Designing a nanobody against a TusA family sulfurtransferase

How can a binder grip a surface where exposed hydrocarbon lies among long, charged side chains? The largely helical site on this TusA family sulfurtransferase, from the TACK group, poses that problem: covering nonpolar groups can favor binding, but stripping water from nearby charges has a cost. All structures and binding changes here are computed, not measured.

Target: MDIEKLDVRGKMCPLPVAFTKRKLDAMASGQLLEVTGEGELEFDNVQRWVKNQGHEVVEASRSGGEFKVLVKKR

Starting nanobody: QVQLQESGGGLVQAGGSLRLSCAASGRVDSLEFRGWFRQAPGKEREFVATILLSDGDTYYTDSVKGRFTISRDNAKNTVYLQMNSLKPDDTAVYYCAAFEPTEGGDVHPDDDLYWGQGTQVTVSS

Co-folded model of the target and the binder:
Amino acid sequence: MDIEKLDVRGKMCPLPVAFTKRKLDAMASGQLLEVTGEGELEFDNVQRWVKNQGHEVVEASRSGGEFKVLVKKR
Amino acid sequence: QVQLQESGGGLVQAGGSLRLSCAASGRVDSLEFRGWFRQAPGKEREFVATILLSDGDTYYTDSVKGRFTISRDNAKNTVYLQMNSLKPDDTAVYYCAAFEPTEGGDVHPDDDLYWGQGTQVTVSS
Repeated sequence: MDIEKLDVRGKMCPLPVAFTKRKLDAMASGQLLEVTGEGELEFDNVQRWVKNQGHEVVEASRSGGEFKVLVKKR
Repeated sequence: QVQLQESGGGLVQAGGSLRLSCAASGRVDSLEFRGWFRQAPGKEREFVATILLSDGDTYYTDSVKGRFTISRDNAKNTVYLQMNSLKPDDTAVYYCAAFEPTEGGDVHPDDDLYWGQGTQVTVSS
């Protein structure tokens, strides 16, 4: 299984979303992307944007101020 | 040299509207994301809205969604922020930004964004 990874820890809004968009734009439909970041606002923003674009949030979790969002490209 | 110039700020009554402009010049053509941020006195700069120039995709912070609209005029290399239903809490210096997220290369090593000088928006109650 080939899961693409993106690390946006330390980046404030809107950078986590912008990096996620660029990464997803380069991926094929059905591929998985794991986004790792930090911050509550950034966590909410990535999920909201991903869903608004029609991608699937397969899993989302927070621990210790960090988050992971697993996205399936539509 | 990336240069961003904001304009359109001013004093407006609560409930009013204002349109900000951000004209880009210099070597900004490879920086296809544009955004608006704001900073109230004594607070950290916060994200407001972003647009990707190539496809027009937009994203807004929750507090302005439904009231503010970011838009583009690619022929003029300019983006706008239409601000409706303004509230005193919207009072801040508004900054335009340009950026391009790239892996392995830094367009701007310190924070990945290029900033304008800011324009003051004051909303009176």

Numbering is sequential along each chain, not by an antibody scheme. Substitutions are always in the nanobody, and the residues they contact belong to the target. Each mutant is made from and compared with the current lead, initially the starting sequence.

1. What does Asp57Lys/Gly105Pro do? Asp57 in CDR2 forms a salt bridge with the target's Lys21, while Gly105 in CDR3 has no lasting contact. Result: Predicted binding is weaker, with no reliable pose. Placing one lysine against another probably turns attraction into repulsion.

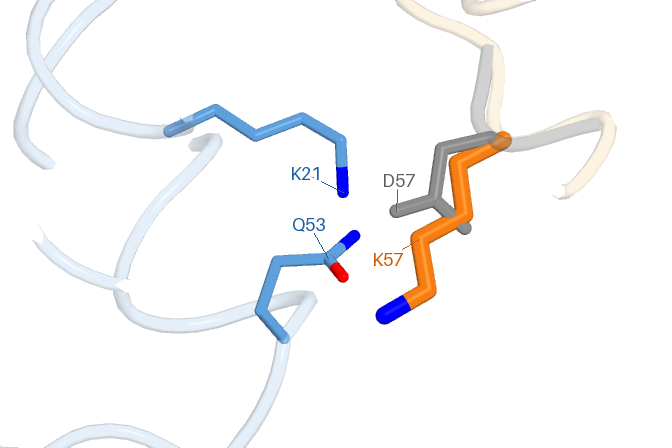
Asp57Lys is overlaid on the earlier pose near Lys21 and Gln53, with the old side chain gray, the new one orange and target residues blue. In every panel, a dashed line is a polar contact in that particular model; some don't hold up in repeat predictions, and the text doesn't count them.

2. How does Tyr59Gly/Asp112Asn fare? Tyr59 in CDR2 hydrogen-bonds to the target's Asn45 and rests on Trp49; Asp112 in CDR3 pairs with Lys11 and touches Leu15. Result: Predicted affinity is lower, and the placement is uncertain. Losing the ring, the charge or both could be responsible.

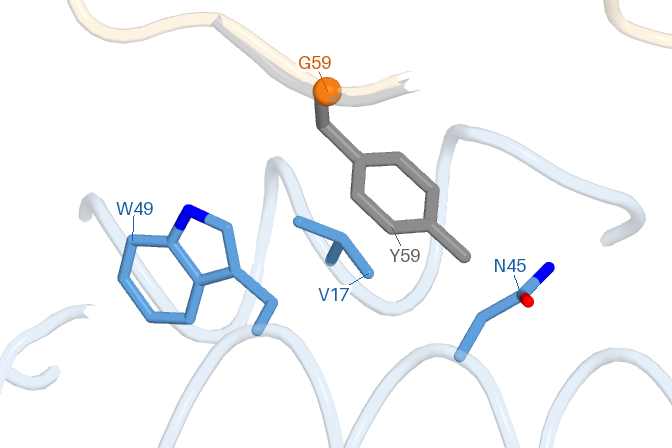
Tyr59Gly is overlaid on the earlier pose beside Val17, Asn45 and Trp49.

3. What follows from Glu100Asp/Thr102Asp in CDR3? Glu100 bridges to the target's Arg22, and Thr102 grazes Phe19. Result: Predicted binding is essentially unchanged, and the lead stays. In a shifted pose, Asp100 loses the bridge and Asp102 only brushes Arg22. New contacts, including one from the nanobody's Glu32 to Lys21, may offset the losses.

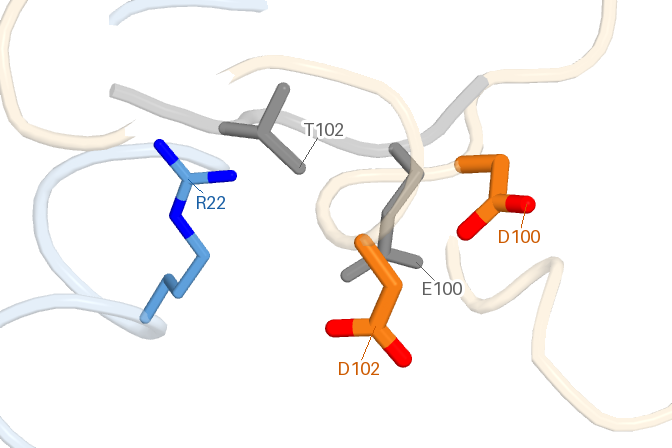
Glu100Asp/Thr102Asp is shown with the target's Arg22.

4. What about Glu32Trp/Phe33Gln in CDR1? Glu32 pairs with the target's Arg22, and Phe33 lies against Ala18, Lys21 and Arg22. Result: The mutant has reduced predicted binding and no trustworthy pose. Tryptophan cannot form the salt bridge, and polar glutamine probably covers the helix less well than phenylalanine.

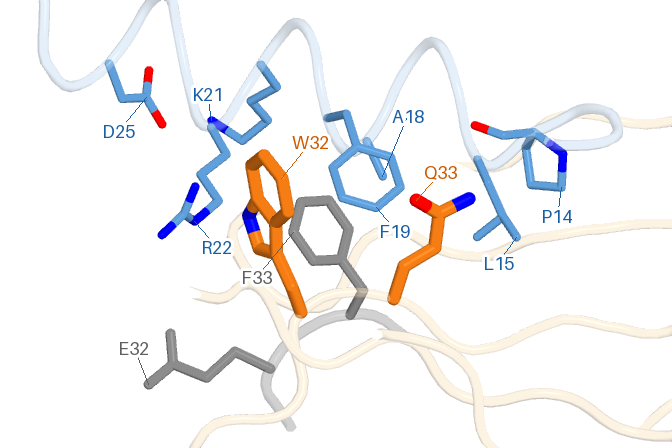
Glu32Trp/Phe33Gln is shown near target residues including Ala18, Lys21 and Arg22.

5. What is the effect of Phe33Ala/Glu103Ala? Phe33 covers the target helix around Ala18, while Glu103 in CDR3 forms a salt bridge with Lys23. Result: Predicted binding is much weaker, and the complex cannot be modelled confidently. Methyl groups presumably replace neither the ring's surface nor the acid's charge.

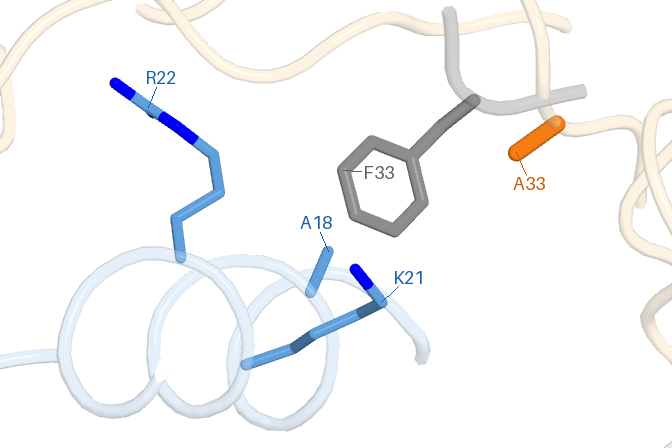
Phe33Ala is shown with Ala18, Lys21 and Arg22.

6. How does Pro101Lys/Asp112Gly compare? Pro101 in CDR3 sits against the target's Ala18, Phe19 and Arg22, and Asp112 pairs with Lys11. Result: Predicted affinity is far lower, without a dependable pose. Adding a positive charge near Arg22 while removing an acid probably suits this basic surface poorly.

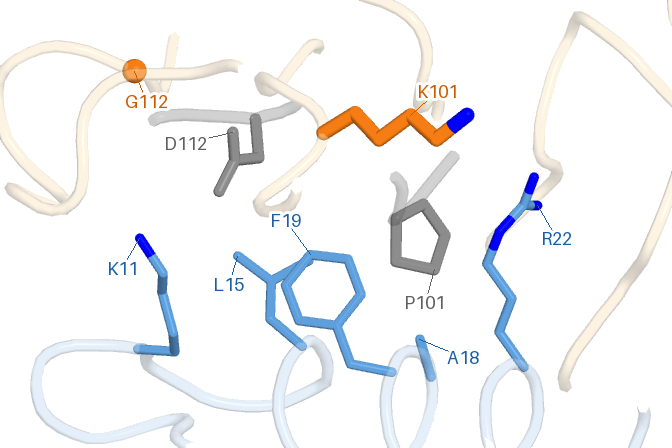
Pro101Lys/Asp112Gly is shown with Lys11, Leu15, Ala18, Phe19 and Arg22.

7. What happens with Pro101Tyr/Gly105Pro? Pro101 touches the target's Ala18, Phe19 and Arg22, whereas Gly105 has no steady partner. Result: Predicted binding is much stronger, and this mutant becomes the current lead. Tyr101 lies against Phe19 and Arg22, and Pro105 meets Asp7 and Arg9. As the pose shifts, the nanobody's Tyr59 trades Asn45 for Pro14. An aromatic ring plausibly suits both a phenyl and a guanidinium neighbor, and proline may stiffen the loop, but their shares cannot be separated.

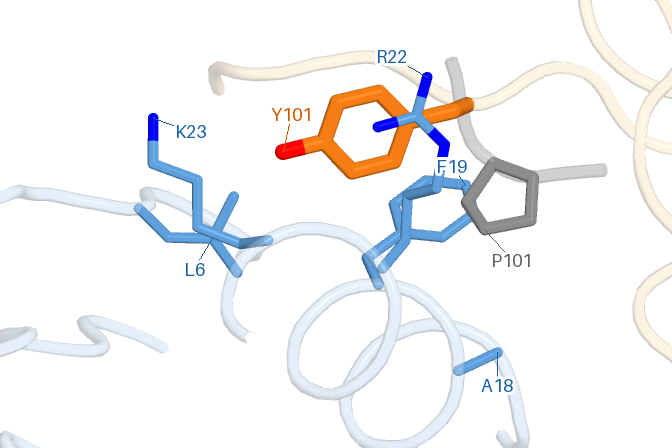
Pro101Tyr is shown near target residues including Phe19, Arg22 and Lys23.

8. What does Leu52Phe/Glu103Thr change? Leu52 in CDR2 skims the target's Lys21, Arg22 and Asp25; Glu103 touches Leu6 and pairs with Lys23. Result: Predicted binding is reduced. Phe52 reaches Ala18 and Lys21, but Thr103 finds no partner, and the pose moves. The lost bridge or crowding by the new ring may explain it.

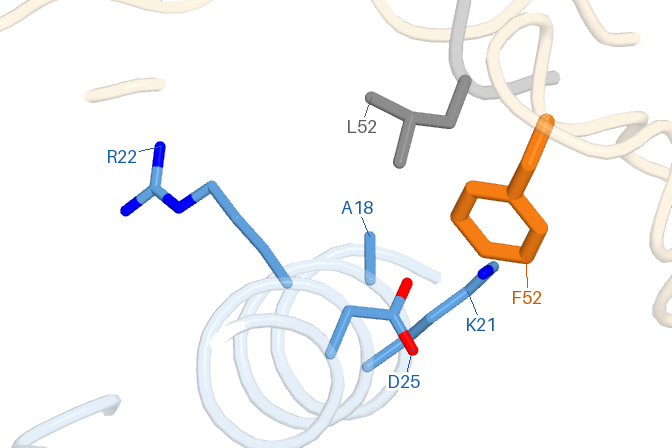
Leu52Phe is shown with Ala18, Lys21, Arg22 and Asp25.

9. What comes of Thr102Phe/Gly104Lys/Pro105Lys? Thr102 hydrogen-bonds to the target's Lys11, the Gly104 backbone bonds to Asp7 and Lys11, and Pro105 touches Asp7 and Arg9. Result: Predicted affinity is higher, so all three substitutions enter the current lead. Lys105 forms a salt bridge with Asp7, although it is near Arg9. Phe102 only grazes Lys11 and Phe19, and Lys104 has no steady contact. The new bridge may help, as may fresh packing of the nanobody's Phe99 on Ala18.

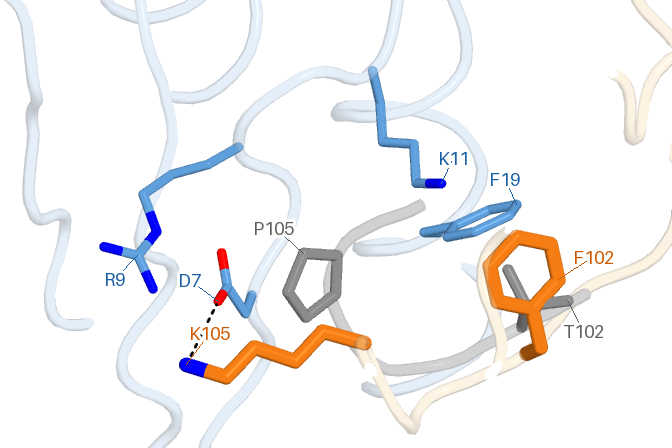
Thr102Phe and Pro105Lys are shown near Asp7, Arg9, Lys11 and Phe19, with the old binder laid onto the new pose.

10. How does Phe33Leu/Leu52Pro/Asp55Glu perform? Phe33 touches the target's Ala18 and Leu52 touches Lys21; Asp55 in CDR2 pairs with Lys21, close to Asp25. Result: A large drop in predicted affinity comes with an unresolved pose. Proline may distort CDR2, though the lost ring and longer acid could also contribute.

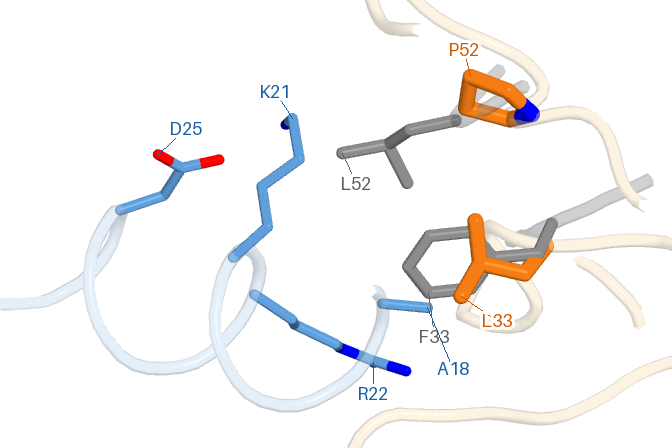
Phe33Leu/Leu52Pro is shown with Ala18, Lys21, Arg22 and Asp25.

11. What about Asp57His/Glu103Ala? Asp57 and Glu103 lie against the target's Lys21 and Lys23, respectively, forming salt bridges. Result: Predicted binding is greatly reduced, and no convincing pose emerges. Both lysines lose an acidic partner, the likely cause.

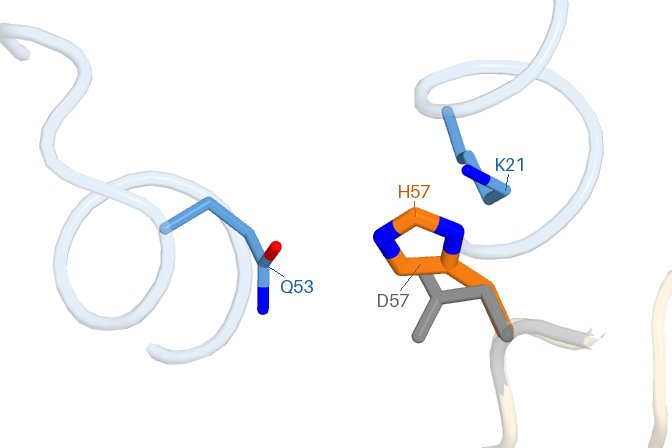
Asp57His is overlaid on the earlier pose near Lys21 and Gln53.

12. What does Lys105Pro/Leu113Phe do? Lys105 pairs with the target's Asp7 near Arg9, and Leu113 in CDR3 touches Leu15. Result: Predicted binding is improved, and the current lead takes both substitutions. Pro105 now rests on Phe19, while Phe113 spans Pro14 and Leu15. Broader nonpolar coverage seems to outweigh the lost bridge to Asp7.

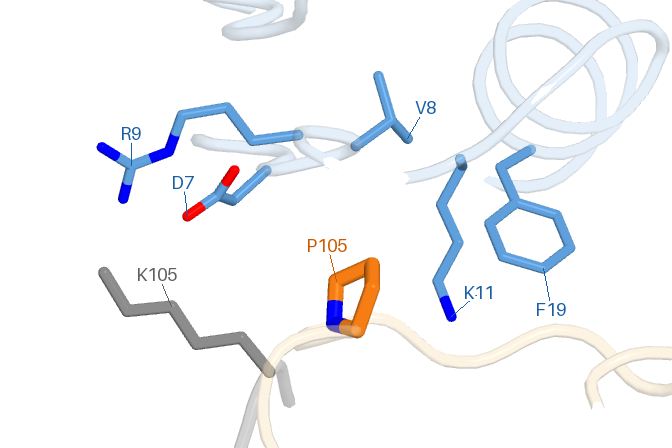
Lys105Pro is shown near target residues including Asp7, Arg9 and Phe19.

13. What is the effect of Glu103Ala/Asp112Leu? Glu103 pairs with the target's Lys23; Asp112 pairs with Lys11 and touches Leu15. Result: Predicted binding is far weaker, with the nanobody's position in doubt. Leucine might suit Leu15, but apparently cannot make up for removing the acids.

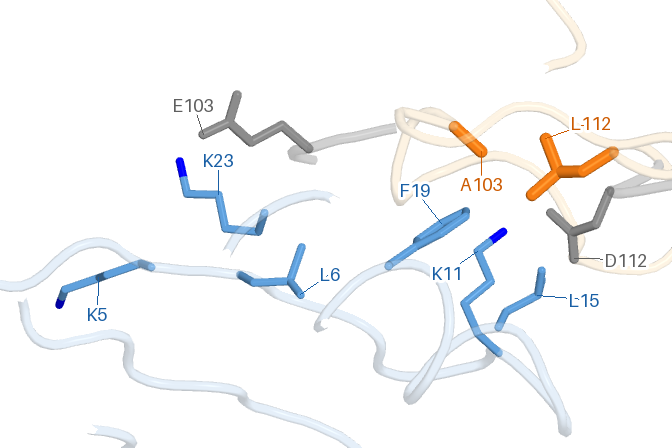
Glu103Ala/Asp112Leu is overlaid on the earlier pose near target residues including Lys11, Leu15 and Lys23.

14. How does Phe33Ile/Tyr101Trp/Phe113Ala fare? Phe33 touches the target's Ala18, Tyr101 meets Phe19, Arg22 and Lys23, and Phe113 covers Pro14 and Leu15. Result: The mutant's predicted affinity is much lower. Ile33 reaches Leu15 and Ala18, and Trp101 keeps Phe19 and Arg22, but Ala113 loses contact. The pose shifts, taking the nanobody's Phe99 off Ala18 and Phe19. Poorer coverage of the nonpolar patch is a likely reason.

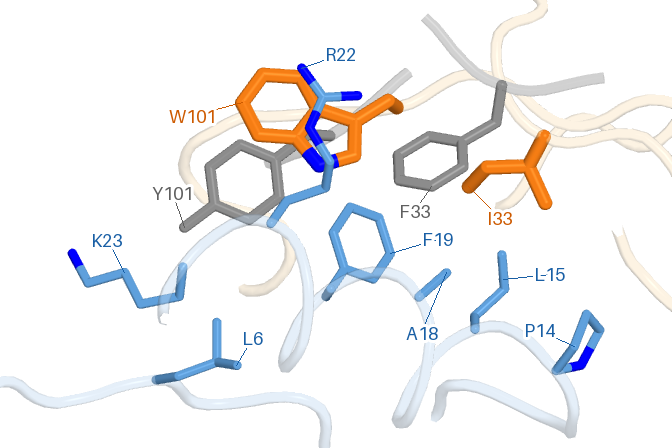
Phe33Ile and Tyr101Trp are shown near target residues including Leu15, Ala18, Phe19 and Arg22.

15. What follows from Glu32Asp/Asp57Tyr/Phe102Met? Glu32 pairs with the target's Arg22 and Asp57 with Lys21, while Phe102 brushes Leu6 and Phe19. Result: Predicted affinity is lower. Asp32 keeps its bridge, and Met102 remains peripheral. Tyr57 lies against Lys21 and Trp49 and hydrogen-bonds to the latter, yet these contacts may be worth less than the charge pair they replace.

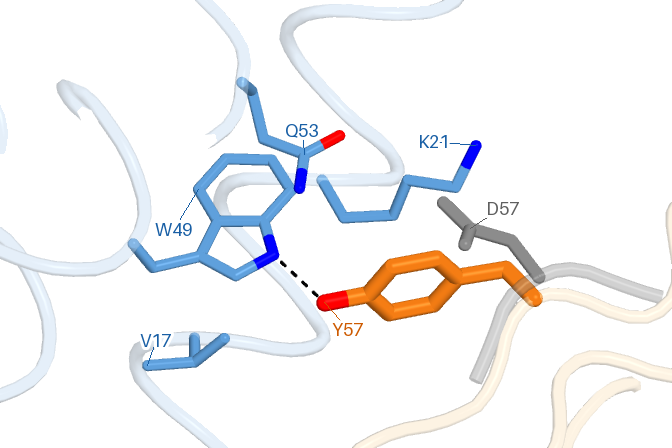
Asp57Tyr is shown with Val17, Lys21, Trp49 and Gln53.

16. What happens with Phe99Met/Tyr101Ile in CDR3? Phe99 covers the target's Pro14, Leu15, Ala18 and Phe19, and Tyr101 continues along Phe19, Arg22 and Lys23. Result: Predicted binding is sharply reduced, and the modelled arrangement is unreliable. Both replacements are hydrophobic, which suggests that ring size and shape matter here.

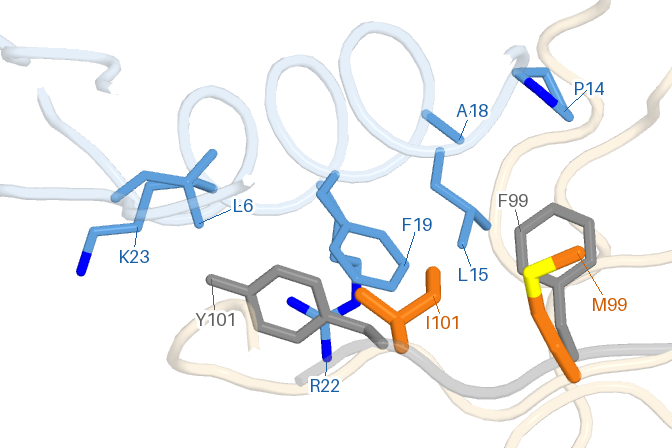
Phe99Met/Tyr101Ile is overlaid on the earlier pose near target residues including Pro14, Leu15, Phe19 and Arg22.

17. How does Phe99Val/Glu100Arg/Phe102Leu compare? Phe99 spans the target's nonpolar patch, whereas Glu100 and Phe102 lightly touch Phe19, the latter also Leu6. Result: Much weaker binding is predicted. In a shifted pose, Val99 retains only Leu15 and Ala18, and neither Arg100 nor Leu102 holds a contact. Valine probably leaves the patch underfilled, and the added positive charge may also hurt.

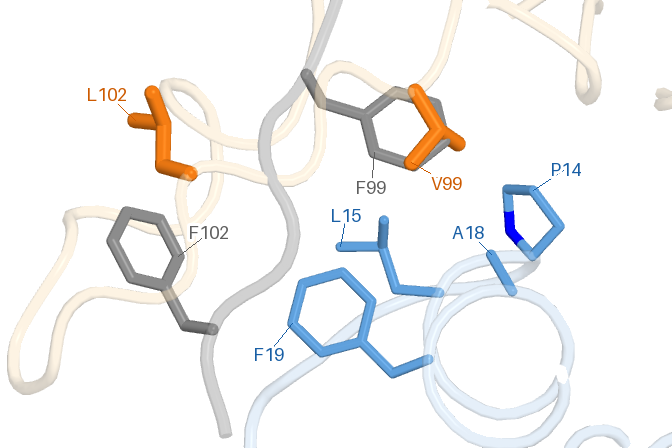
Phe99Val and Phe102Leu are shown with Pro14, Leu15, Ala18 and Phe19.

18. What does Leu52Phe/Phe102His/His108Leu change? Leu52 touches the target's Lys21, Phe102 skims Leu6 and Phe19, and His108 in CDR3 hydrogen-bonds to Lys11. Result: Predicted binding is weaker. Phe52 again reaches Ala18 and Lys21, while His102 and Leu108 lack steady partners. The nanobody's Phe99 leaves Ala18 and its Phe113 leaves Pro14, so disturbed packing may compound the lost hydrogen bond.

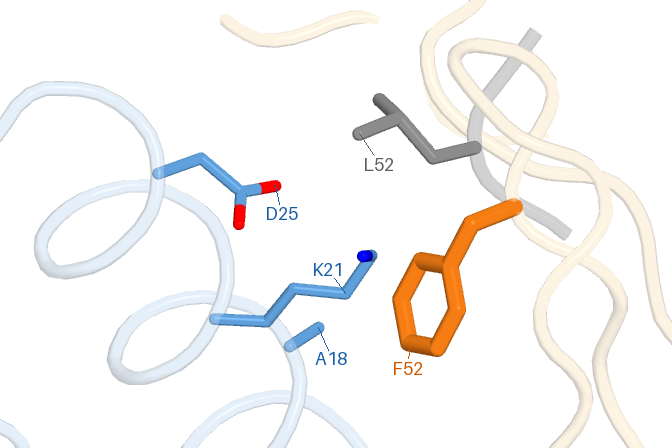
Leu52Phe is shown with Ala18, Lys21 and Asp25.

19. What comes of Tyr59Trp/Pro105Gly? Tyr59 sits against the target's Pro14, Val17 and Trp49, and Pro105 against Phe19. Result: Predicted affinity is far lower. Trp59 keeps Val17 but moves toward Ala18 and Lys21, Gly105 loses contact, and the nanobody's Phe113 slips off Pro14. An oversized ring, a looser loop or both could be responsible.

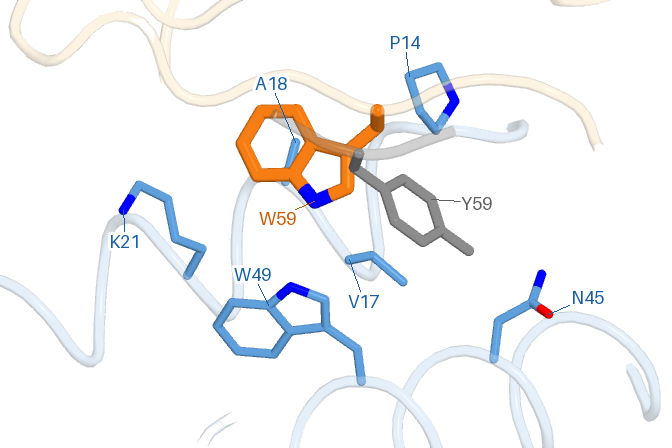
Tyr59Trp is shown near target residues including Pro14, Val17, Lys21 and Trp49.

The best design overall is mutant 12, which carries Pro101Tyr/Thr102Phe/Gly104Lys/Gly105Pro/Leu113Phe relative to the start. Its predicted binding is much stronger than the starting nanobody's, and its interface is modelled with confidence.

Final nanobody: QVQLQESGGGLVQAGGSLRLSCAASGRVDSLEFRGWFRQAPGKEREFVATILLSDGDTYYTDSVKGRFTISRDNAKNTVYLQMNSLKPDDTAVYYCAAFEYFEKPDVHPDDDFYWGQGTQVTVSS

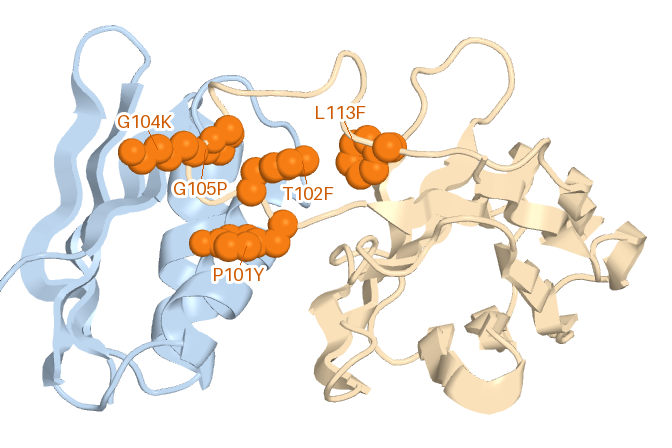
The final complex shows the target in pale blue and the nanobody in pale orange, with side chains that differ from the start as orange spheres.

What does this target want from a binder? The predictions favor rings over its nonpolar patch: the nanobody's Phe99 and Phe113 on Pro14 and Leu15, Phe33 on Ala18, Tyr101 and Pro105 on Phe19, and Tyr59 between Pro14, Val17 and Trp49. Framework Phe37 and Phe47 also cover Pro14. Around that patch they favor acids facing the target's bases: Asp55 and Asp57 for Lys21, Glu103 for Lys23, Asp112 for Lys11 and Glu32 for Arg22, with His108 also hydrogen-bonding to Lys11. The nanobody's positions 100, 102 and 104 contribute little direct contact.

The predictions argue against removing the acids at 57, 103 or 112, replacing the aromatics at 33, 99 or 113 with smaller side chains, or adding bulk at 52 or 59. Because every mutant combines substitutions, these preferences are inferred from patterns and are not established for any single position.